The binder covers a largely polar face of its target, a Cyanovirin-N domain-containing protein from leotiomyceta. An acidic loop lies among strands and short helices, and the target's last strand adds aromatic and basic side chains.

Target sequence: MTFYHSAEDIRIEGSVLKARLRTAGGEWNDSEIDLNSCIGNDNGHFTWDGEGFAHSADNIHFALEGDGDVPVLRASLRDADGNEESRDINLGERITNEDGHFRFS

The starting binder, an antibody Fv: VH: QVQLVQSGAEVKKPGASVKVSCKAFGYTFTSHAIHWVRQAPGQGLEWVGWIGFKSGRTRYAQKFQGRVTMTRDTSISTAYMELSRLRSDDTAVYYCARRVVLVSGRISEYWGQGTMVTVSS VL: DIQMTQSPSSVSASVGDRVTIACQASQSISNLFNWYQQRPGKAPQLLIYKASTLESGVPSRFSGSGSGTDFTLTINSLQPEDFATYYCQQYAHNTRTFGGGTKLEIK

Backbone model:
Amino acid sequence: MTFYHSAEDIRIEGSVLKARLRTAGGEWNDSEIDLNSCIGNDNGHFTWDGEGFAHSADNIHFALEGDGDVPVLRASLRDADGNEESRDINLGERITNEDGHFRFS
Amino acid sequence: QVQLVQSGAEVKKPGASVKVSCKAFGYTFTSHAIHWVRQAPGQGLEWVGWIGFKSGRTRYAQKFQGRVTMTRDTSISTAYMELSRLRSDDTAVYYCARRVVLVSGRISEYWGQGTMVTVSS
Amino acid sequence: DIQMTQSPSSVSASVGDRVTIACQASQSISNLFNWYQQRPGKAPQLLIYKASTLESGVPSRFSGSGSGTDFTLTINSLQPEDFATYYCQQYAHNTRTFGGGTKLEIK
């Protein structure tokens, strides 16, 4: 549980996660992070520490799930055989708000 | 500032194995993946693979599947690349590199100094 | 399985010249593409990521363009420190592949 408690207007545009993030001082900062820099597609599955997932993905979108507590990235990911499957990944696992800025940790 | 420091040069015979280390110093980006890249003398750059530092997940170039193993020790901020069944054409400088997503959202990339591995009979 | 074909393999130029280096991917990689500079005896350094975004500290005389399969590095008004080898690289498929390199030499 990292960024969504201190974030507003969370959306994804292509591979870029965007939001207004609360600073330590209580102000709001527009922030973004390109998830292609920290998420890959490994044979039709999201993988942290990889790169470029969006190149082989369709229907990329964001949702708060699990009673509004789980910030989920969803997409259809292409596997090595060319098949597509709906997948998700919990962004709260590795994405945080550090003083109004997204961080991959 | 982030710095990657690699282990020293190695001389090996064909058939042996080598294990190169890459220790990260500096700021708190220890969770970013480490990439390994090699360069034979007078030749171009060749990607070997990456290891996710936090997850331990690996991806290798197909050319190296079955001969390379990447590991890490998070307690000492160190990644390792081991190459087995060495051949003379494995003679190269081996680099580690880390792509880091900065607070601003910009990308920065840090490279080790390189480790010369010489394979000769 | 993505191949990167870089051209030319070498180019000779003078300080102040404009140089263009090309790279072609064997299949579309969107803009998931880097340019690197390597000076003799040194590790490579990232110049450009996402095809056209300069890394911090890279002079504005460097520019990158392209998307899909065709990419270009342009160096305007060459400086003495720009004589190096340049490599392209794709990162679209959870892997990376370098081009063959372009050695930029002083005329």
């Amino acid at each position: 549980m990292t960024f969504y408690h201190s974030a507003e207007d969370i959306r994804i545009e292509g591979s870029v996660l965007k939001a207004r993030l609360r600073t330590a001082g209580g102000e709001w900062n527009d922030s973004e992070i390109d998830l292609n820099s920290c998420i890959g597609n490994d044979n039709g599955h999201f993988t942290w520490d990889g790169e470029g997932f969006a190149h082989s993905a369709d229907n990329i979108h964001f949702a708060l799930e699990g009673d509004g507590d789980v910030p989920v990235l969803r997409a259809s990911l292409r596997d090595a055989d060319g098949n597509e499957e709906s997948r998700d990944i919990n962004l709260g696992e590795r994405i945080t708000n550090e003083d109004g800025h997204f961080r991959f940790s | 500032q982030v710095q990657l420091v690699q282990s020293g040069a190695e001389v090996k015979k064909p058939g042996a194995s080598v294990k190169v280390s890459c220790k990260a110093f500096g700021y708190t980006f220890t969770s970013h993946a480490i990439h390994w890249v090699r360069q034979a003398p007078g030749q171009g750059l060749e990607w070997v693979g990456w290891i996710g530092f936090k997850s331990g997940r690996t991806r290798y170039a197909q050319k190296f599947q079955g001969r390379v193993t990447m590991t890490r020790d998070t307690s000492i901020s160190t990644a390792y690349m081991e190459l087995s069944r060495l051949r003379s054409d494995d003679t190269a400088v081996y680099y580690c590199a880390r792509r880091v997503v900065l607070v601003s959202g910009r990308i920065s990339e840090y490279w080790g100094q390189g480790t010369m591995v010489t394979v000769s009979s | 399985d993505i191949q990167m074909t870089q051209s030319p393999s070498s180019v000779s130029a003078s300080v102040g010249d404009r140089v263009t280096i090309a790279c072609q991917a064997s299949q579309s990689i969107s803009n998931l593409f880097n340019w690197y500079q390597q000076r003799p005896g040194k590790a490579p350094q990232l110049l450009i990521y996402k095809a056209s975004t300069l890394e911090s500290g890279v002079p504005s005389r460097f520019s990158g363009s392209g998307s899909g399969t065709d990419f270009t590095l342009t160096i305007n008004s060459l400086q003495p420190e720009d004589f190096a080898t340049y490599y392209c690289q794709q990162y679209a498929h959870n892997t990376r592949t370098f081009g063959g390199g372009t050695k930029l030499e002083i005329k």

Binder residues are marked HC (heavy chain) or LC (light chain) and numbered sequentially along each chain; unmarked residues belong to the target. Nothing here comes from a binding measurement: every structure and outcome is predicted. Each round alters the working design, the best so far, and is compared with it.

## Round 1: HC 101 and 105

HC V101 rests against I33, and HC G105 grazes E32. What follows from HC V101→W with HC G105→E?

Prediction: A large loss, with no reliable placement of the binder. Tryptophan may be too bulky for the valine's space, and glutamate may be repelled by E32.

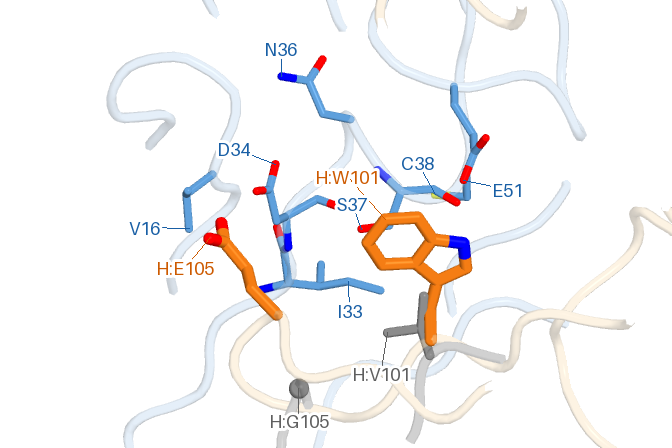
HC V101→W and HC G105→E near I33, D34 and S37, with old side chains gray, new ones orange and target residues blue. Throughout, dashed lines are the polar contacts of just the one model drawn; the text follows the consensus of the predictions, so the two can differ.

## Round 2: HC 31 and LC 92

HC S31 hydrogen-bonds to R94 through its own backbone and also to the backbone of S105; LC A92 lies against H55. How do HC S31→K and LC A92→D fare?

Prediction: The variant is predicted to bind much more weakly. Its contacts are uncertain, but both small residues may occupy spaces ill suited to larger, charged groups.

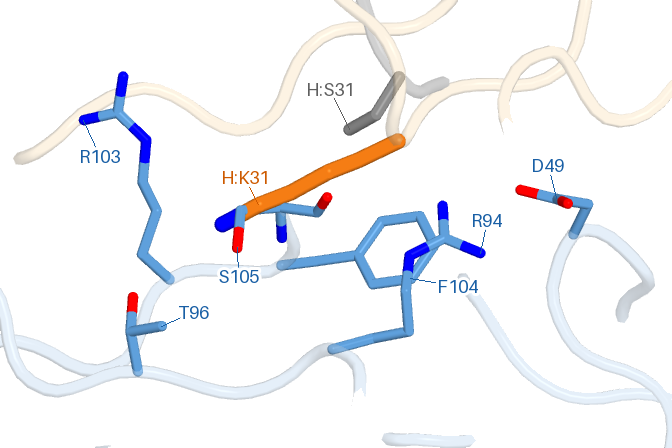
HC S31→K beside R94, F104 and S105.

## Round 3: HC 29 and 103

HC F29 only brushes R103, while HC V103 sits on H101 and R103. What do HC F29→S and HC V103→L do?

Prediction: The pair is far inferior by the score and yields no dependable complex. Phenylalanine at this position commonly supports an antibody's first heavy-chain loop from within, so removing it could matter despite its scant target contact.

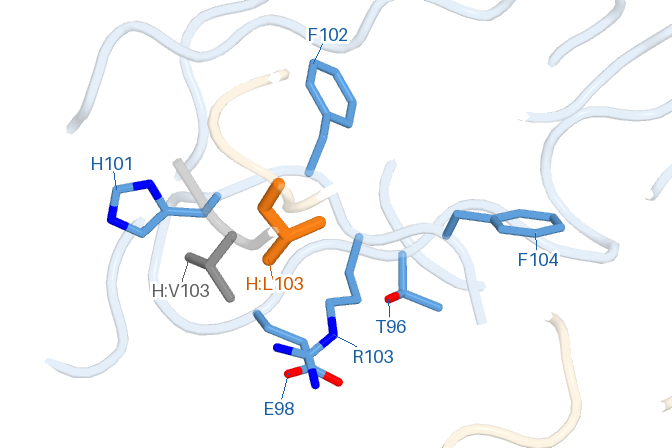
HC V103→L with E98, H101 and R103.

## Round 4: HC 32 and LC 91

HC H32 leans on F104, and LC Y91 on E51. What happens with HC H32→S and LC Y91→W?

Prediction: Binding is expected to be much weaker, and the new contacts cannot be trusted. Serine probably gives up ring packing against F104, while tryptophan may crowd the acidic loop.

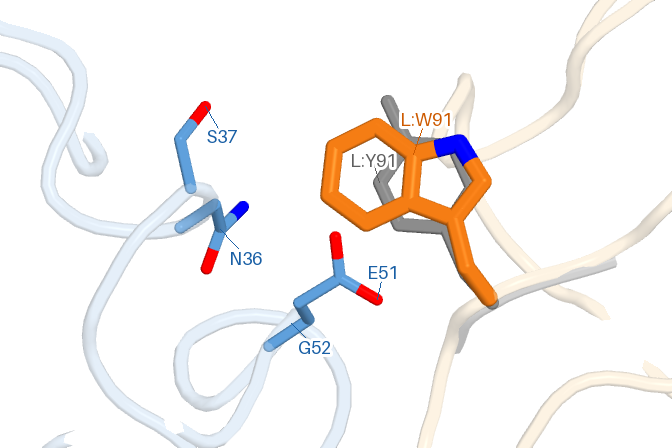
LC Y91→W near N36, E51 and G52.

## Round 5: HC 55 and LC 28

HC S55 hydrogen-bonds to D49, and the backbone of LC S28 to H55. Do HC S55→K and LC S28→Q help or hurt?

Prediction: They bring a large predicted loss and an uncertain arrangement. Lysine complements aspartate in charge, but it may overshoot a partner that serine already reaches.

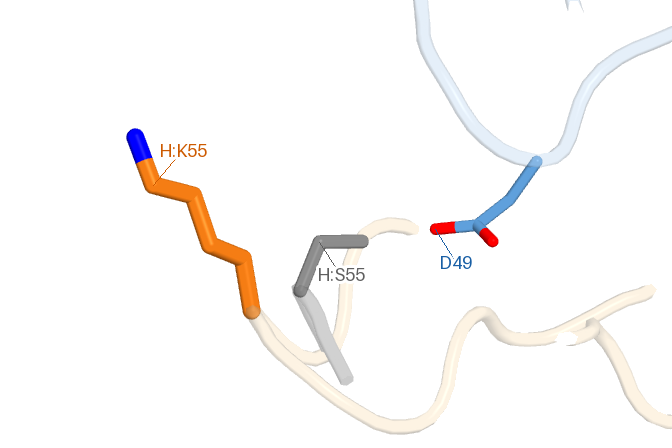
HC S55→K next to D49.

## Round 6: HC 54 and 57

HC K54 lies against R94, close to its like charge, and HC R57 skims T47. Where do HC K54→Y and HC R57→N lead?

Prediction: To a design far inferior by the score, with no credible contacts to explain why. Removing an apparent charge repulsion does not guarantee a better design.

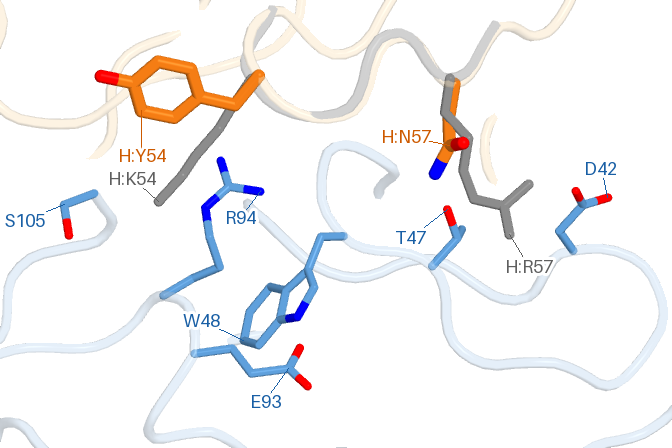
HC K54→Y and HC R57→N among T47, W48 and R94.

## Round 7: HC 52 and LC 28

HC G52 just reaches D49, and LC S28 bonds to H55 through its backbone. What should we expect from HC G52→K with LC S28→N?

Prediction: Much weaker modelled binding, in no well-defined orientation. Glycine's lack of a side chain may be what lets the acidic loop come close.

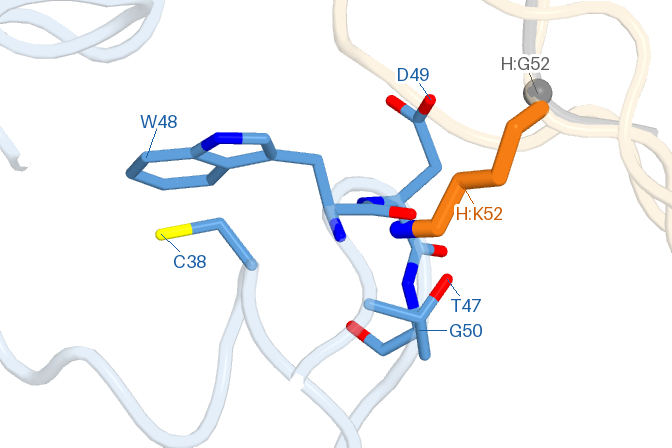
HC G52→K beside W48, D49 and G50.

## Round 8: LC 91 and 94

LC Y91 presses on E51, whose backbone hydrogen-bonds with LC N94. How does the design respond to LC Y91→H and LC N94→Y?

Prediction: The computed loss is large, and the geometry is unresolved. Both changes alter the surroundings of E51, plausibly disturbing a close fit of ring packing and short polar contact.

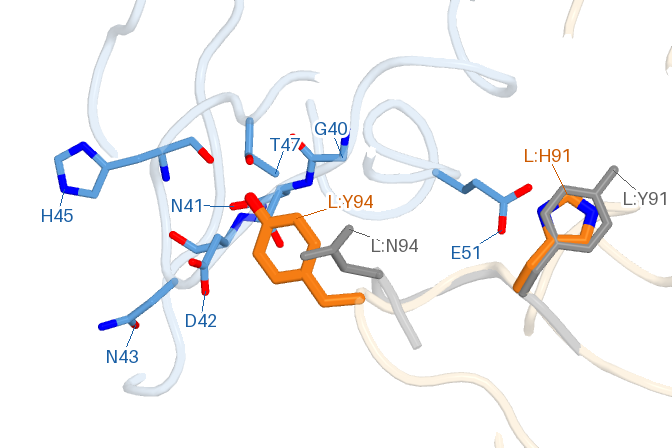
LC Y91→H and LC N94→Y near G40, N41 and E51.

## Round 9: HC 31 and LC 94

HC S31 bonds with R94 and S105, and LC N94 with the E51 backbone. What comes of HC S31→N and LC N94→T?

Prediction: This variant is predicted to bind far more weakly and cannot be placed with confidence. All the side chains involved are polar, which suggests that exact length and shape matter at one site or both.

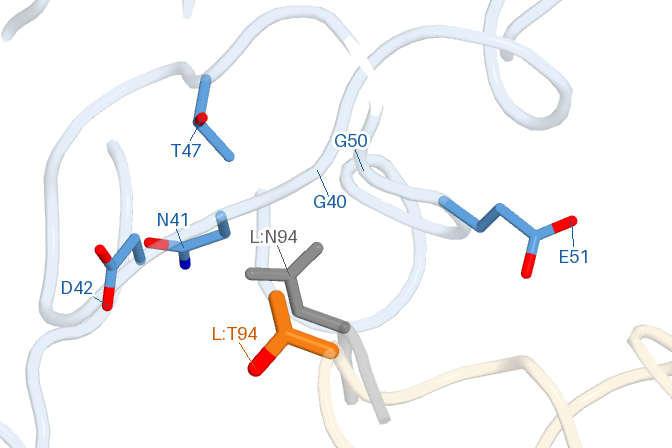
LC N94→T with G40, N41 and E51.

## Round 10: HC 32 and 33

HC H32 contacts F104, and HC A33 lightly meets D49. Which way do HC H32→V and HC A33→S move the design?

Prediction: Toward a large loss, without a trustworthy structure. Valine, like serine in round 4, may be a poor substitute for a ring against F104, though neither is tested alone.

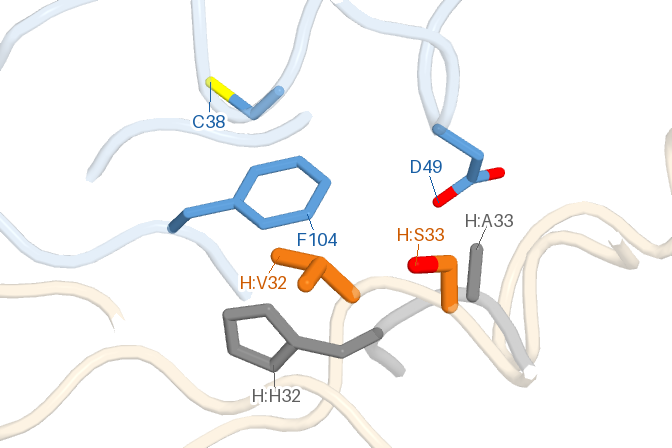
HC H32→V and HC A33→S near C38, D49 and F104.

## Round 11: HC 57 and 99

HC R57 makes marginal contact with T47, and HC R99 forms a salt bridge with E51. What do HC R57→N and HC R99→K produce?

Prediction: A large predicted gain, and both changes enter the working design. HC N57 hydrogen-bonds to T47 and the backbone of W48. HC K99 keeps the salt bridge, lies against E51 and bonds to the backbone of S37. Elsewhere, HC W50 gains packing against T47, while LC H93 loses its hydrogen bond to H55.

These smaller side chains seem to reach backbone partners better than the arginines do, though the credit cannot be divided. Since HC R57→N also appears in round 6, suspicion there shifts toward HC K54→Y.

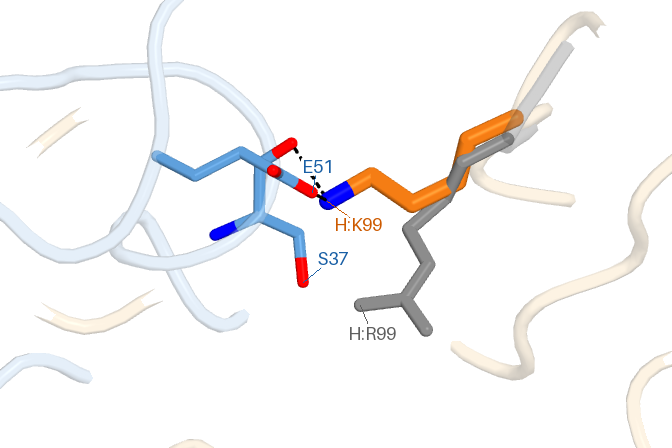
HC R99→K with S37 and E51.

## Round 12: HC 103 and LC 92

HC V103 covers H101 and R103, and LC A92 touches H55. How do HC V103→A and LC A92→H compare with the working design?

Prediction: They are far inferior by the score, leaving the interface in doubt. Alanine may be too short to cover the strand, and histidine too large beside H55.

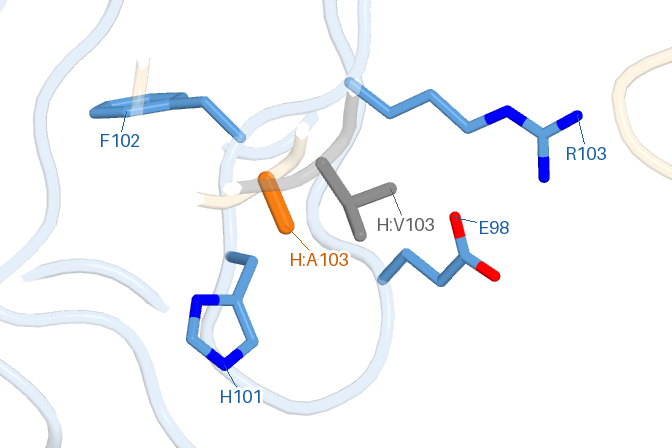
HC V103→A beside H101 and R103.

## Round 13: HC 31 and LC 32

HC S31 engages R94 and S105, while LC L32 nestles against N36, G52 and H55. What is the effect of HC S31→Y with LC L32→N?

Prediction: Much weaker binding is predicted, with no settled position for the binder. Tyrosine may overfill the serine's space, as lysine and asparagine might, and LC L32→N trades a nonpolar packing surface for an amide.

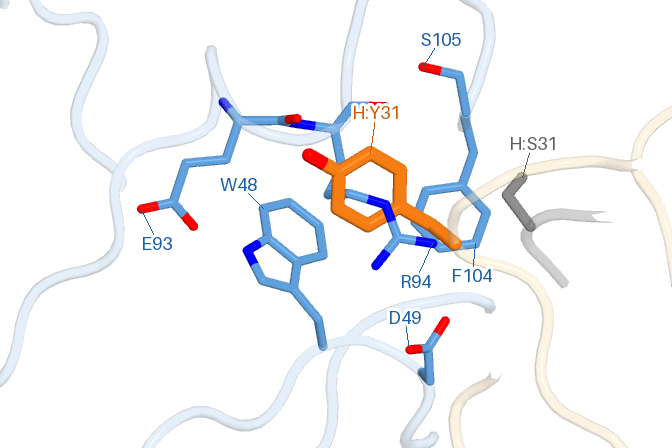
HC S31→Y near R94, F104 and S105.

## Round 14: HC 35 and LC 50

HC H35 scarcely meets E51, and LC K50 forms a salt bridge with D34. What results from HC H35→R and LC K50→Y?

Prediction: A large computed loss, with the new contacts unclear. Tyrosine cannot replace the charge pairing with D34, and another arginine may crowd the basic residues already around E51.

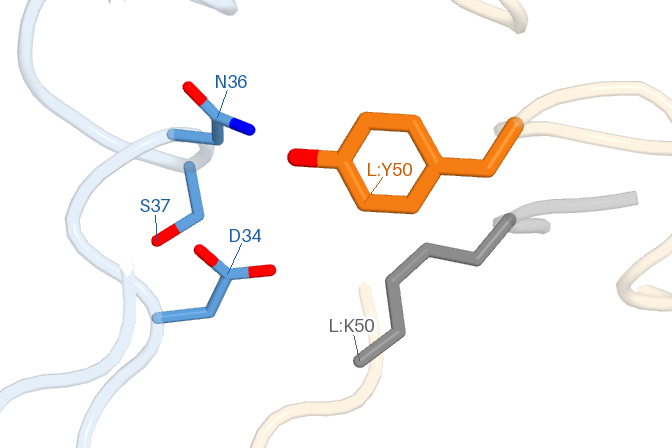
LC K50→Y with D34, N36 and S37.

## Round 15: HC 52 and LC 93

HC G52 sits at the edge of D49, and LC H93 rests on H55. How does HC G52→K fare alongside LC H93→N?

Prediction: The pair is predicted to bind much more weakly, and no convincing complex emerges. Sharing HC G52→K with round 7 strengthens the case for crowding, although losing the ring against H55 could contribute.

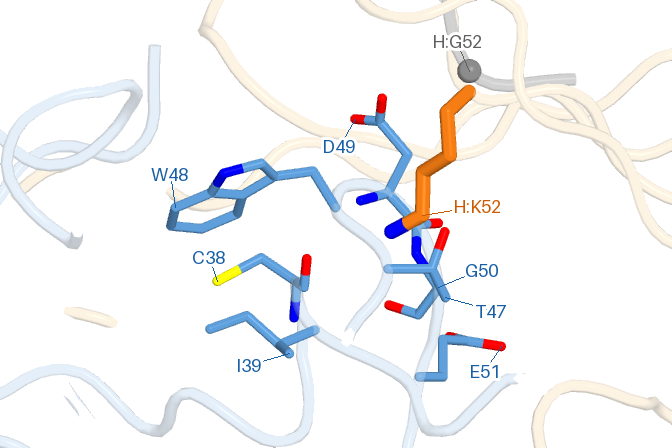
HC G52→K among T47, D49 and G50.

## Round 16: HC 50 and LC 91

HC W50 spans T47, D49 and G50, and LC Y91 flanks E51. What about HC W50→L with LC Y91→N?

Prediction: By the score, the result is far inferior, and its binding mode is uncertain. Both changes remove broad aromatic faces that probably support the acidic loop.

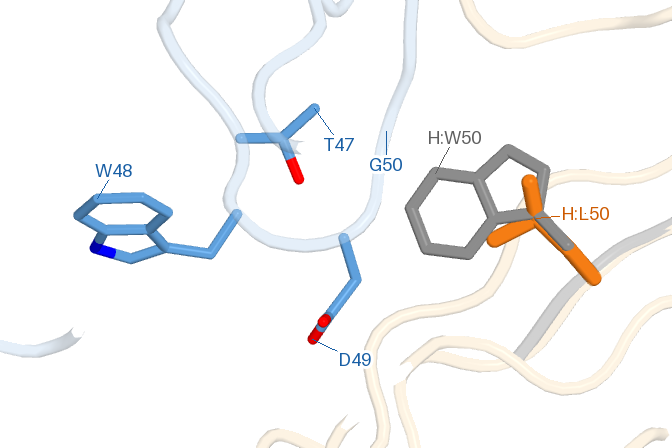
HC W50→L beside T47, D49 and G50.

## Round 17: HC 100 and 103

HC V100 has no consistent target contact, and HC V103 lies on H101 and R103. What do HC V100→E and HC V103→L bring?

Prediction: The variant is predicted to bind more tightly, and both changes are kept. HC L103 reaches E98 as well as H101 and R103, while HC E100 still has no regular partner. The backbone of HC S55 gains a hydrogen bond to D49, and HC K99 loses its packing on E51 but keeps the salt bridge.

Leucine's longer reach is a plausible cause, although HC V100→E may act indirectly. The loss in round 3 now looks more attributable to HC F29→S.

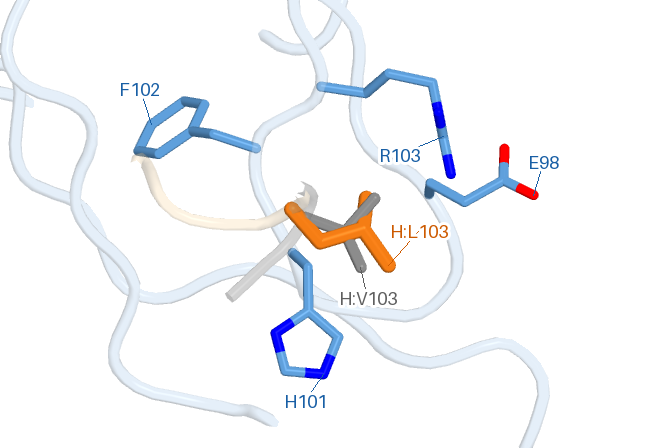
HC V103→L with E98, H101, F102 and R103.

## What the target asks of a binder

The best design overall carries HC R57→N, HC R99→K, HC V100→E and HC V103→L. It is far superior to the start by the score, and its interface is confidently modelled.

Final sequence: VH: QVQLVQSGAEVKKPGASVKVSCKAFGYTFTSHAIHWVRQAPGQGLEWVGWIGFKSGNTRYAQKFQGRVTMTRDTSISTAYMELSRLRSDDTAVYYCARKEVLLSGRISEYWGQGTMVTVSS VL: DIQMTQSPSSVSASVGDRVTIACQASQSISNLFNWYQQRPGKAPQLLIYKASTLESGVPSRFSGSGSGTDFTLTINSLQPEDFATYYCQQYAHNTRTFGGGTKLEIK

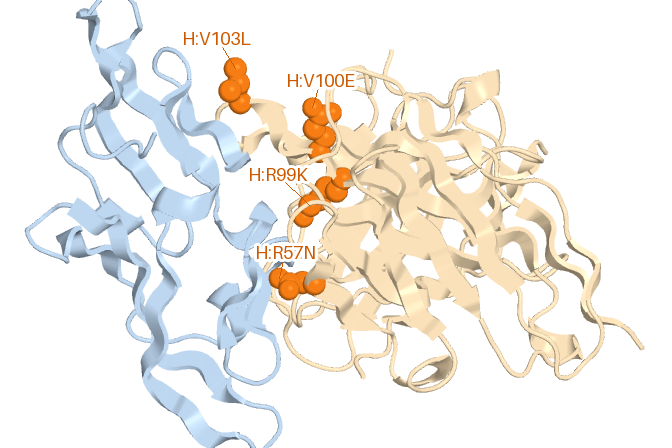
The whole final complex, with the target pale blue, the binder pale orange and side chains that differ from the start as orange spheres.

The predictions favor well-placed positive charges opposite the target's acids: HC K99 and LC R96 at E51, LC K50 at D34, and HC R59 at D42. Around the acidic loop, they favor aromatic packing from HC W50 and LC Y91, together with short hydrogen-bonding residues at HC S55, HC N57 and LC N94.

Along the last strand, the favored design sets the ring of HC H32 against F104 and a leucine at HC 103 across E98, H101 and R103. HC V101 now meets S37 and F104, while HC S104 hydrogen-bonds to the target's S31, H101 and F102 backbone. LC L32, LC A92 and LC H93 gather around H55.

Because every change comes paired with another, cautions about single positions remain inferences. The predictions argue against enlarging HC S31, HC G52, HC S55 or LC A92, even to add a complementary charge, and against stripping the rings from HC F29, HC H32, HC W50 or LC Y91. They favor keeping the salt bridges and aromatic contacts while adjusting side-chain length to reach nearby partners.